Substitutions in a minibinder against a phosphate ABC transporter substrate-binding protein

The target is a phosphate ABC transporter substrate-binding protein from Gammaproteobacteria.

Target sequence: MMLAKPLRVLGIVGALMAGTADAQVVTVVAADSPIDTLSRREVANIFLGKARQFPDGRPAQPIDLPETSAQRSAYYLAISDKHPADLKAYWSKMIFTGRGQPPPVVDDAEAMKNTLARQPNAIGYIDDAALDARVKVVVVR

Starting binder sequence: FEEELEKLAEKYKDDPATVVEHLEIVEKHLSKYMSEEIKEGFKYLKELFKDDDEPITFKEFVKRFRAFLKYFLSSN

Backbone model:
């Protein structure tokens, strides 16, 4: 009698793209936001203070996790190819020259979801494992 | 340090100089009031602006430097 091993590998393959079941950082907005899809460049421009609006003209307010957050580091690398040191240099120049301010910071994924639920123009990011009904994933193409 | 920077700004003739030149003047006069974190901020800005030759007034430099320090110190 052959006991099949637990087939957890089987389920994973189907879901994923995916073997990446581990933490992927996804872009999120309020669950009722009309924003469904943004390009990588549109997202990067919002988070780097280069655009103050979504493409549809609605105000966009980016929200960051703390500088120590692994999710923040992964997110900015993915959307803009900026490592933490690059991002610190970018904002140091922007602040010194009076050309912009970094996004406001919230403490963690729970605070991010609460902020997005309250602020319909906000955009943020969380680990996909932290998703719940307060937020909606934005597809970044 | 900030109190001493303000006193220096009141006394200093407001000749335009590069960001690095202003940093060096402030460091020369105020080094004994600088924490290690502020010293790191100076080193960071010197590197960041090492090739920036645009002169600014000392008053404008002080305004910008305070904005930078607030950011730099809070992000550690």
């Amino acid at each position: 009698m052959m006991l099949a091993k637990p087939l957890r590998v089987l389920g994973i393959v189907g879901a994923l793209m995916a073997g990446t079941a581990d933490a992927q950082v996804v872009t999120v907005v309020a669950a009722d936001s009309p924003i469904d899809t943004l390009s990588r460049r549109e997202v990067a421009n919002i988070f780097l203070g280069k655009a103050r609006q979504f493409p549809d003209g609605r105000p966009a307010q980016p929200i960051d996790l703390p500088e120590t957050s692994a999710q923040r580091s992964a997110y900015y690398l993915a959307i803009s190819d900026k490592h933490p040191a690059d991002l610190k240099a970018y904002w140091s120049k922007m602040i010194f020259t009076g050309r912009g301010q970094p996004p406001p910071v919230v403490d963690d994924a729970e605070a991010m979801k609460n902020t997005l639920a309250r602020q319909p123009n906000a955009i943020g990011y969380i680990d996909d494992a932290a998703l719940d009904a307060r937020v909606k994933v934005v597809v970044v193409r | 340090f900030e109190e001493e920077l303000e006193k220096l700004a009141e006394k200093y003739k407001d000749d335009p100089a590069t960001v690095v030149e202003h940093l060096e003047i402030v460091e020369k006069h105020l080094s004994k009031y600088m924490s290690e974190e502020i010293k790191e901020g100076f080193k960071y800005l010197k590197e960041l602006f090492k090739d920036d030759d645009e002169p600014i007034t000392f008053k404008e430099f002080v305004k910008r430097f305070r904005a930078f320090l607030k950011y730099f110190l809070s992000s550690n």

All structures and binding effects described here are computed predictions, not experimental findings.

Is a binder with leucine 45 to glutamine, leucine 48 to valine and alanine 67 to phenylalanine going to bind the target worse? Yes, it is predicted to bind far worse. Originally, Leu45 rests against target Phe96, Leu48 meets target Ala89, and Ala67 grazes target Ile95. The variant cannot be placed reliably, but polar glutamine and shorter valine plausibly weaken the nonpolar packing. The starting design remains the parent, the best so far, on which the next round builds.

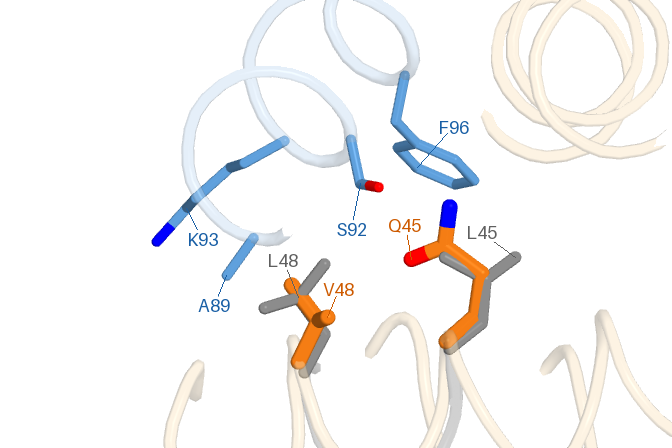
Leucine 48 to valine and leucine 45 to glutamine, with old side chains gray, new ones orange, and target Ala89, Ser92, Lys93 and Phe96 blue. These views use one predicted model apiece and draw its polar contacts as dashes; some don't hold up in repeat predictions, and the text doesn't count them.

Do alanine 67 to valine and phenylalanine 68 to methionine leave binding intact? No, they greatly impair predicted binding and are dropped. The parent's Phe68 lies against target Ser92, while Ala67 only brushes target Ile95. No dependable complex emerges for the variant, perhaps because flexible methionine cannot replace a flat, rigid ring, although valine may share the blame.

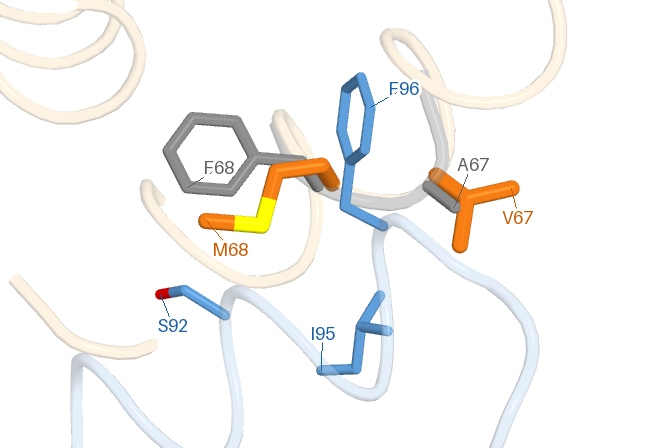
Phenylalanine 68 to methionine and alanine 67 to valine, overlaid on the parent's pose, with target Ser92, Ile95 and Phe96.

Are phenylalanine 61 to isoleucine, tyrosine 71 to tryptophan and serine 75 to isoleucine likely to hurt the interaction? Yes, they are expected to hurt it, so the parent stays. Its Phe61 contacts target Phe96, its Tyr71 nestles among target Trp91, Ser92, Ile95 and Pro102, and its Ser75 skims target Glu67 and Lys88. The new contacts are uncertain, but losing one ring and enlarging another could spoil the fit.

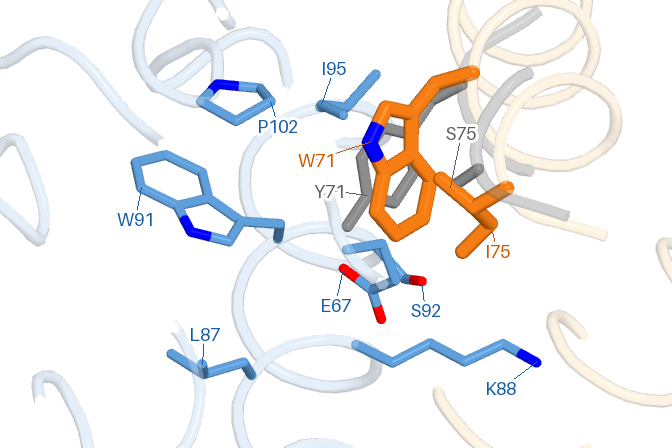
Tyrosine 71 to tryptophan and serine 75 to isoleucine, near target Glu67, Lys88, Trp91, Ser92, Ile95 and Pro102.

Consider valine 19 to threonine and phenylalanine 58 to leucine. Do they raise, lower or preserve binding? They raise predicted binding, and this variant becomes the parent. In the binder's second helix, Thr19 touches target Phe96 just as the similarly shaped valine does. Position 58 has no lasting target contact with either side chain, so the contacts do not explain the gain.

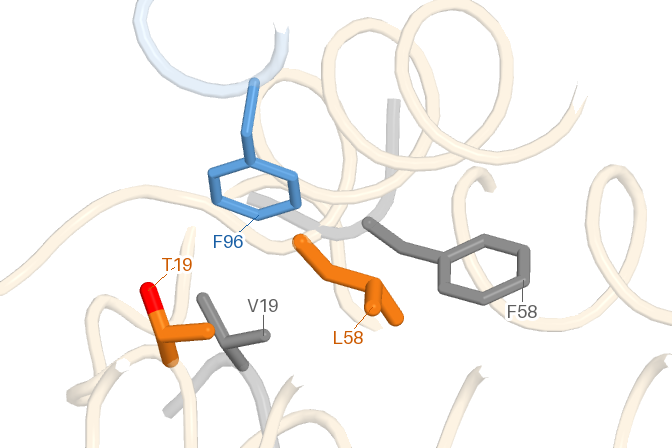
Valine 19 to threonine and phenylalanine 58 to leucine, with target Phe96.

Will a variant with tyrosine 44 to alanine, leucines 45 and 48 to phenylalanine, and phenylalanine 61 to tryptophan bind worse? Yes, its computed binding is worse, and it is set aside. Ala44 loses tyrosine's hydrogen bond to the backbone of target Ala89. Phe45 and Trp61 still meet target Phe96, while position 48 keeps target Ala89 and Ser92 but trades Lys93 for Lys88. Binder Phe49 also loses target Thr97, and binder Phe68 loses target Phe96, suggesting that the added bulk displaces neighbours.

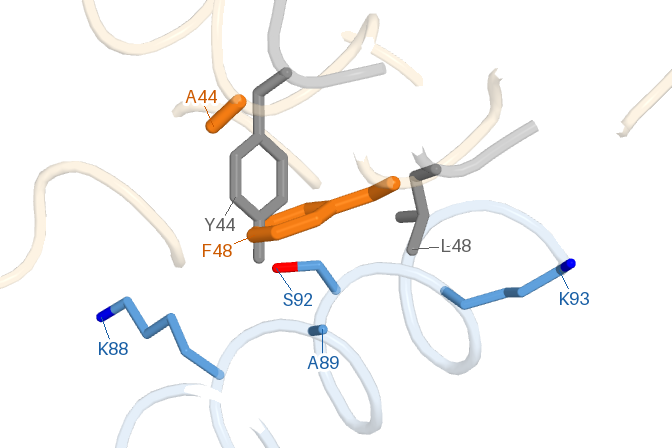
Leucine 48 to phenylalanine and tyrosine 44 to alanine, with target Lys88, Ala89, Ser92 and Lys93.

Do phenylalanine 42 to valine, arginine 66 to lysine and tyrosine 71 to phenylalanine leave binding intact? Yes, predicted binding is essentially untouched, and without a gain the parent stays. Positions 42 and 66 have no stable target contact before or after. Phe71 keeps tyrosine's contacts with target Trp91, Ser92 and Ile95 and also reaches Pro102, which suggests that the ring matters more than its hydroxyl.

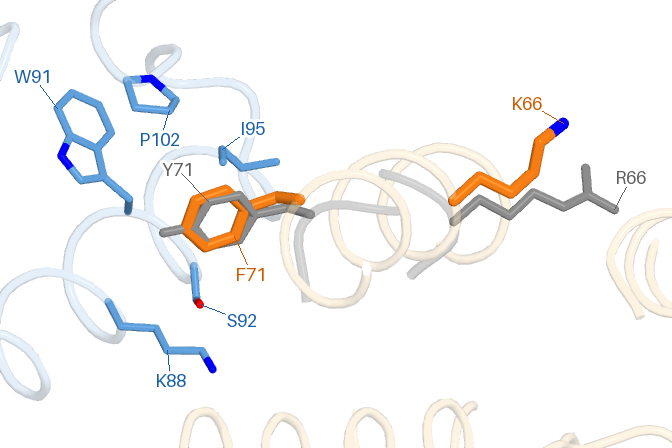
Tyrosine 71 to phenylalanine and arginine 66 to lysine, with target Lys88, Trp91, Ser92, Ile95 and Pro102.

Would leucine 45 to phenylalanine and phenylalanine 61 to lysine hurt the interaction? Yes, the predicted harm is large, and neither is kept. Both original side chains press against target Phe96, whereas the variant has no convincing placement. Burying a charged lysine in this nonpolar cluster is probably costly, though the round does not separate that from the bulkier Phe45.

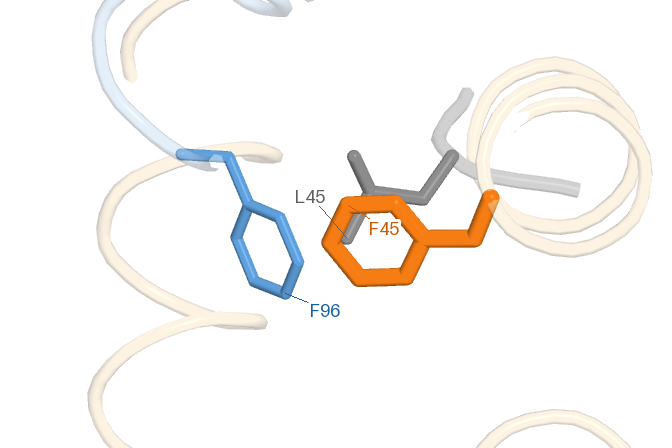
Leucine 45 to phenylalanine, with target Phe96.

Consider tyrosine 44 to phenylalanine and alanine 67 to valine. Does binding rise, fall or hold? It is predicted to fall, leaving the parent in place. Phe44 lies against target Lys88, Ala89 and Ser92 but has no hydroxyl to bond to the Ala89 backbone. Val67 meets target Ile95 more fully and binder Phe65 gains target Phe96, while binder Tyr71 loses target Ser92. The extra packing apparently cannot repay the lost hydrogen bond and contact.

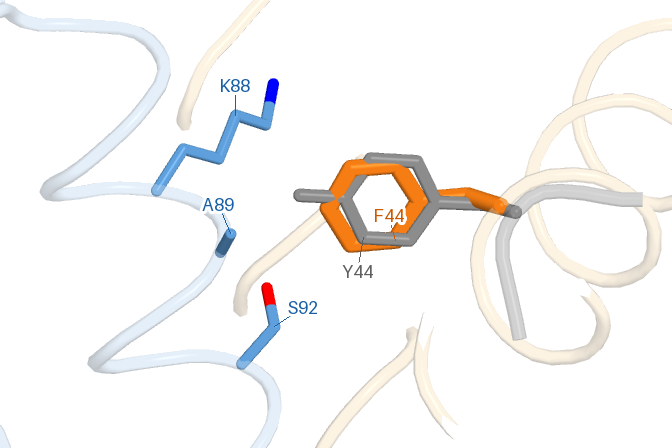
Tyrosine 44 to phenylalanine, with target Lys88, Ala89 and Ser92.

Is the variant with leucine 45 to histidine and leucine 48 to isoleucine going to bind worse? Yes, far worse in the prediction, and it is discarded. From the parent's third helix, Leu45 reaches target Phe96 and Leu48 spans target Ala89, Ser92 and Lys93. The variant's contacts are unresolved. Histidine may be too polar, and isoleucine, which branches nearer the backbone, may fit leucine's space poorly.

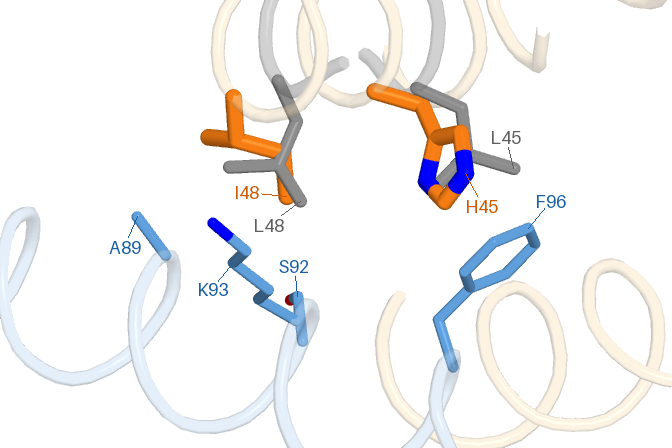
Leucine 48 to isoleucine and leucine 45 to histidine, with target Ala89, Ser92, Lys93 and Phe96.

Does binding stay intact with leucine 48 to tryptophan, phenylalanine 65 to tyrosine and tyrosine 71 to glutamate? No, modelled binding is severely impaired, and the parent stands. No reliable bound arrangement is found. Glutamate would put a charge where a ring meets target Trp91 and Ile95, and tryptophan could crowd leucine's place beside target Ala89. The parent's Phe65 only grazes target Phe96, so its part is harder to judge.

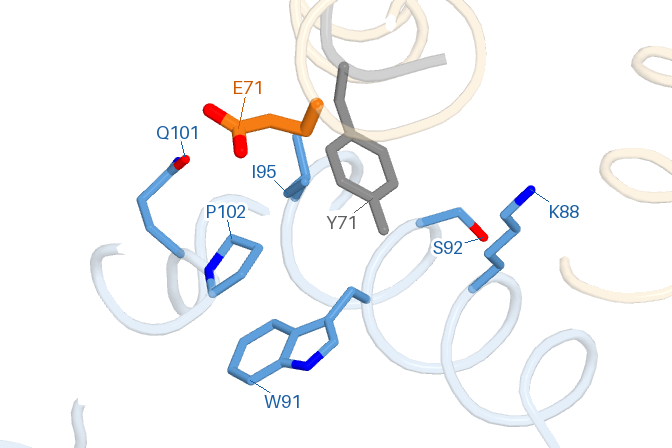
Tyrosine 71 to glutamate, near target Trp91, Ser92, Ile95 and Pro102.

Are leucine 45 to isoleucine, phenylalanine 65 to isoleucine and alanine 67 to phenylalanine likely to hurt the interaction? Yes, they are predicted to weaken it and are not carried forward. Ile45 retains target Phe96, while Ile65 and Phe67 turn glancing contacts into packing against target Phe96 and Ile95, respectively. However, binder Tyr71 loses target Trp91 and Ser92, and binder Phe72 loses target Lys88. Gains midway along the fourth helix seem to cost more valuable contacts near its end.

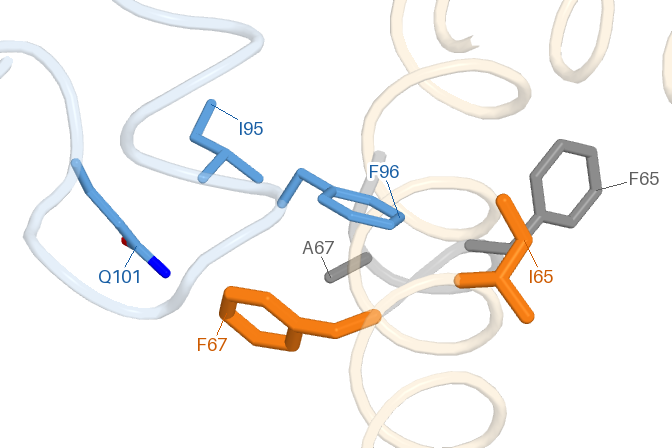
Alanine 67 to phenylalanine and phenylalanine 65 to isoleucine, with target Ile95, Phe96 and Gln101.

Consider alanine 17 to glycine, glutamate 37 to arginine, isoleucine 56 to methionine and phenylalanine 72 to tyrosine. Do they raise, lower or preserve binding? They raise predicted binding greatly, and all four enter the parent. Tyr72 keeps phenylalanine's contact with target Lys88, and Met56, in a loop, newly brushes target Phe96. Positions 17 and 37 still have no persistent target contact. The backbone of binder Asn76 gains hydrogen bonds to target Glu67 and Lys88, which may anchor the binder's tail, but no single substitution can be credited.

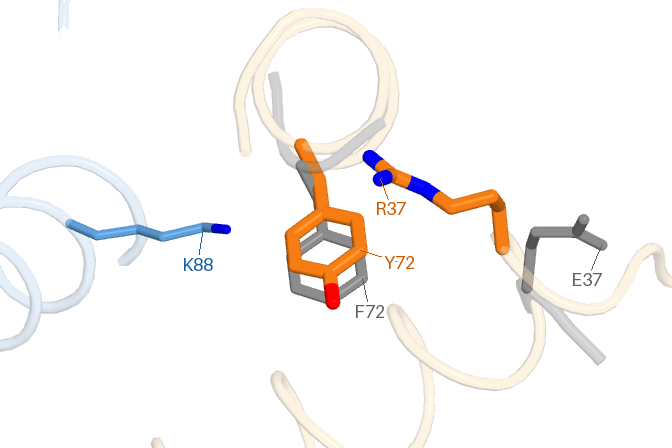
Phenylalanine 72 to tyrosine and glutamate 37 to arginine, with target Lys88.

Will leucine 48 to tryptophan, phenylalanine 61 to arginine, tyrosine 71 to valine and asparagine 76 to glycine make binding worse? Yes, computed binding is far worse, so the parent is retained. The variant has no trustworthy docked position. Arginine would bring charge beside target Phe96, valine would cover less of target Trp91 and Ile95, and tryptophan may overfill leucine's site. Flexible glycine could also loosen the tail's hydrogen bonds.

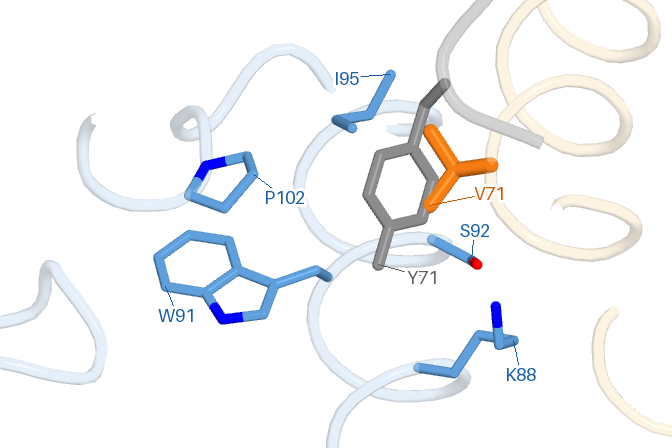
Tyrosine 71 to valine, with target Lys88, Trp91, Ser92, Ile95 and Pro102.

Do leucine 23 to alanine, lysine 43 to glutamate and tyrosine 71 to phenylalanine leave binding intact? Yes, and they are predicted to improve it, making this the new parent. Phe71 holds tyrosine's contacts with target Trp91, Ser92, Ile95 and Pro102, and binder Tyr44 gains target Lys88. Positions 23 and 43 form no regular target contact before or after. Phenylalanine suits this largely nonpolar patch, but it also appears in an earlier neutral round, so the source of the gain is unclear.

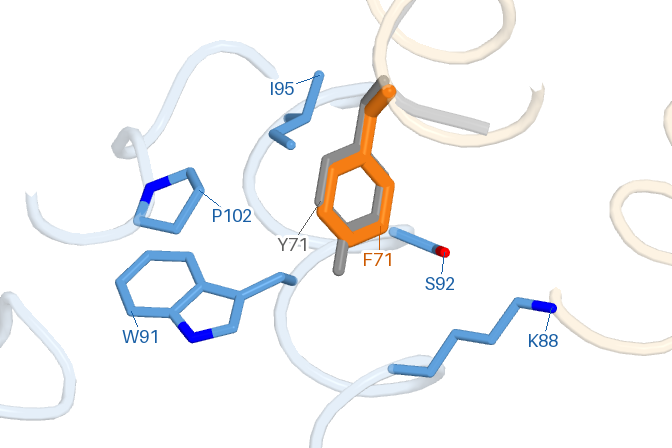
Tyrosine 71 to phenylalanine, with target Lys88, Trp91, Ser92, Ile95 and Pro102.

Would tyrosine 44 to arginine, phenylalanine 68 to leucine and asparagine 76 to glycine hurt the interaction? Yes, they are expected to hurt it badly, and none is kept. In the parent, Tyr44 bonds to the backbone of target Ala89, Phe68 bridges target Ser92 and Phe96, and Asn76 holds target Glu67 and Lys88. The variant's placement is too uncertain to read, but all three attachments may suffer.

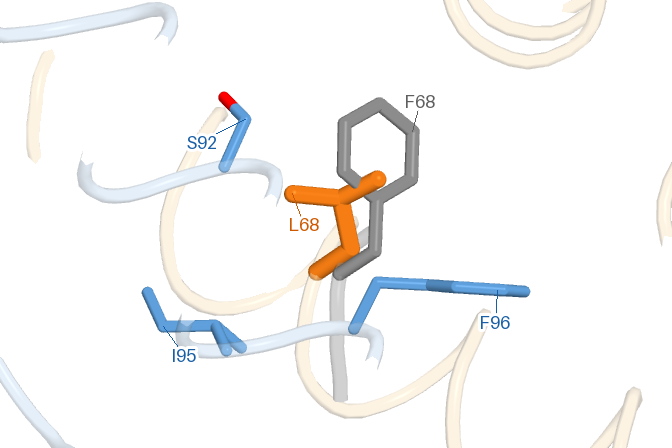
Phenylalanine 68 to leucine, with target Ser92, Ile95 and Phe96.

Consider tyrosine 44 to alanine and tyrosine 72 to methionine. Does binding rise, fall or hold? Predicted binding falls sharply, and the parent stays. Ala44 gives up both the packing against target Lys88 and the hydrogen bond to target Ala89. Met72 still meets target Lys88, now joined by binder Phe71, but binder Asn76 loses its bond to target Glu67. Every variant replacing Tyr44 fares worse, suggesting that it matters, although it is never changed alone.

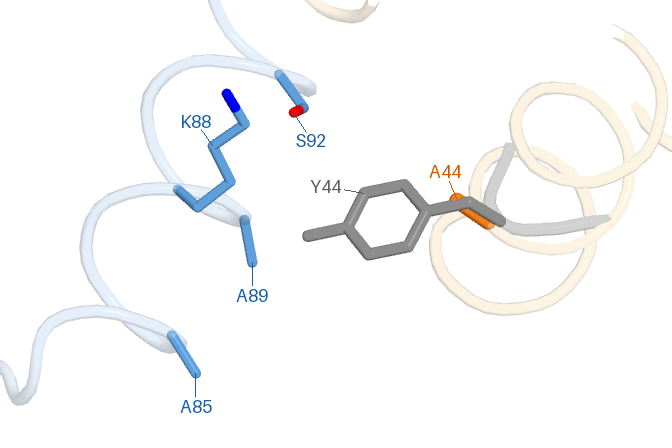
Tyrosine 44 to alanine, with target Ala85, Lys88, Ala89 and Ser92.

Is the variant with proline 16 to glutamine, glutamate 24 to aspartate and isoleucine 25 to phenylalanine going to bind worse? No, it is predicted to bind about equally, and the parent is kept. These positions, in a loop and the second helix, have no sustained target contact in either form, which may explain their tolerance.

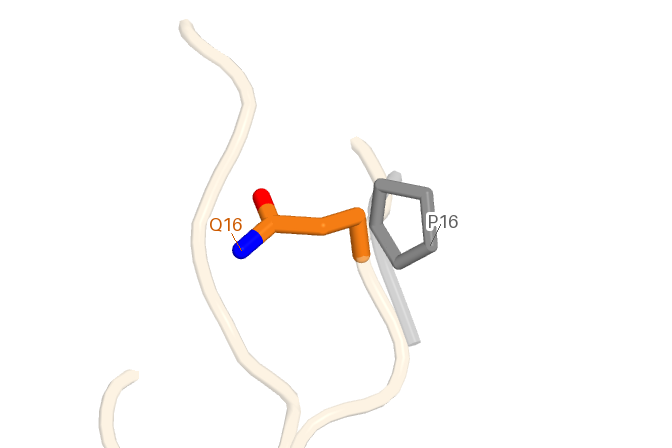
Proline 16 to glutamine, with no target residue near enough to show.

The best design overall is the parent formed in round fourteen, predicted to bind far better than the start and with a confidently modelled interface. It carries Gly17, Thr19, Ala23, Arg37, Glu43, Met56, Leu58, Phe71 and Tyr72.

Final binder sequence: FEEELEKLAEKYKDDPGTTVEHAEIVEKHLSKYMSERIKEGFEYLKELFKDDDEPMTLKEFVKRFRAFLKFYLSSN

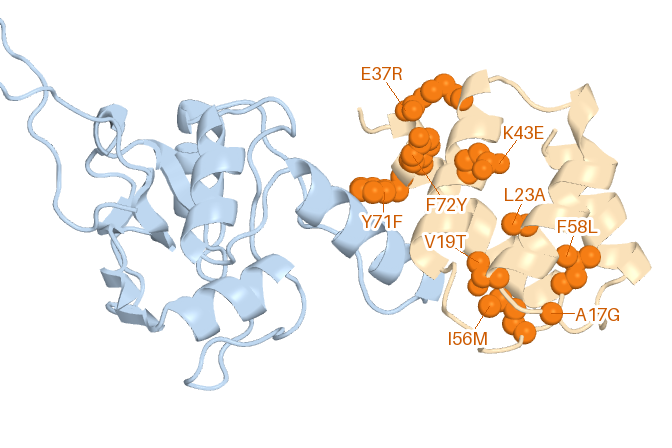
The final complex, with the target pale blue, the binder pale orange, and side chains that differ from the start as orange spheres.

The predictions favor a mostly nonpolar pocket around target Phe96, built from binder Thr19, Leu45, Phe49, Met56, Phe61, Arg64 and Phe68, with leucine at 48 lying along target Ala89, Ser92 and Lys93. They favor phenylalanine or tyrosine at binder position 71 against target Trp91, Ser92, Ile95 and Pro102, and an aromatic ring at 72 against target Lys88. The preferred polar anchors run from binder Tyr44 to the backbone of target Ala89, and from the backbone of binder Asn76 to target Glu67 and Lys88.

Because substitutions come in groups, what to avoid is an inference. The predictions disfavor binders with charge at 61 or 71, polar or reshaped side chains at 45 or 48, extra bulk at 67, a nonaromatic residue at 68, or a replacement for Tyr44. They also disfavor new packing that comes at the expense of the established aromatic contacts and hydrogen bonds.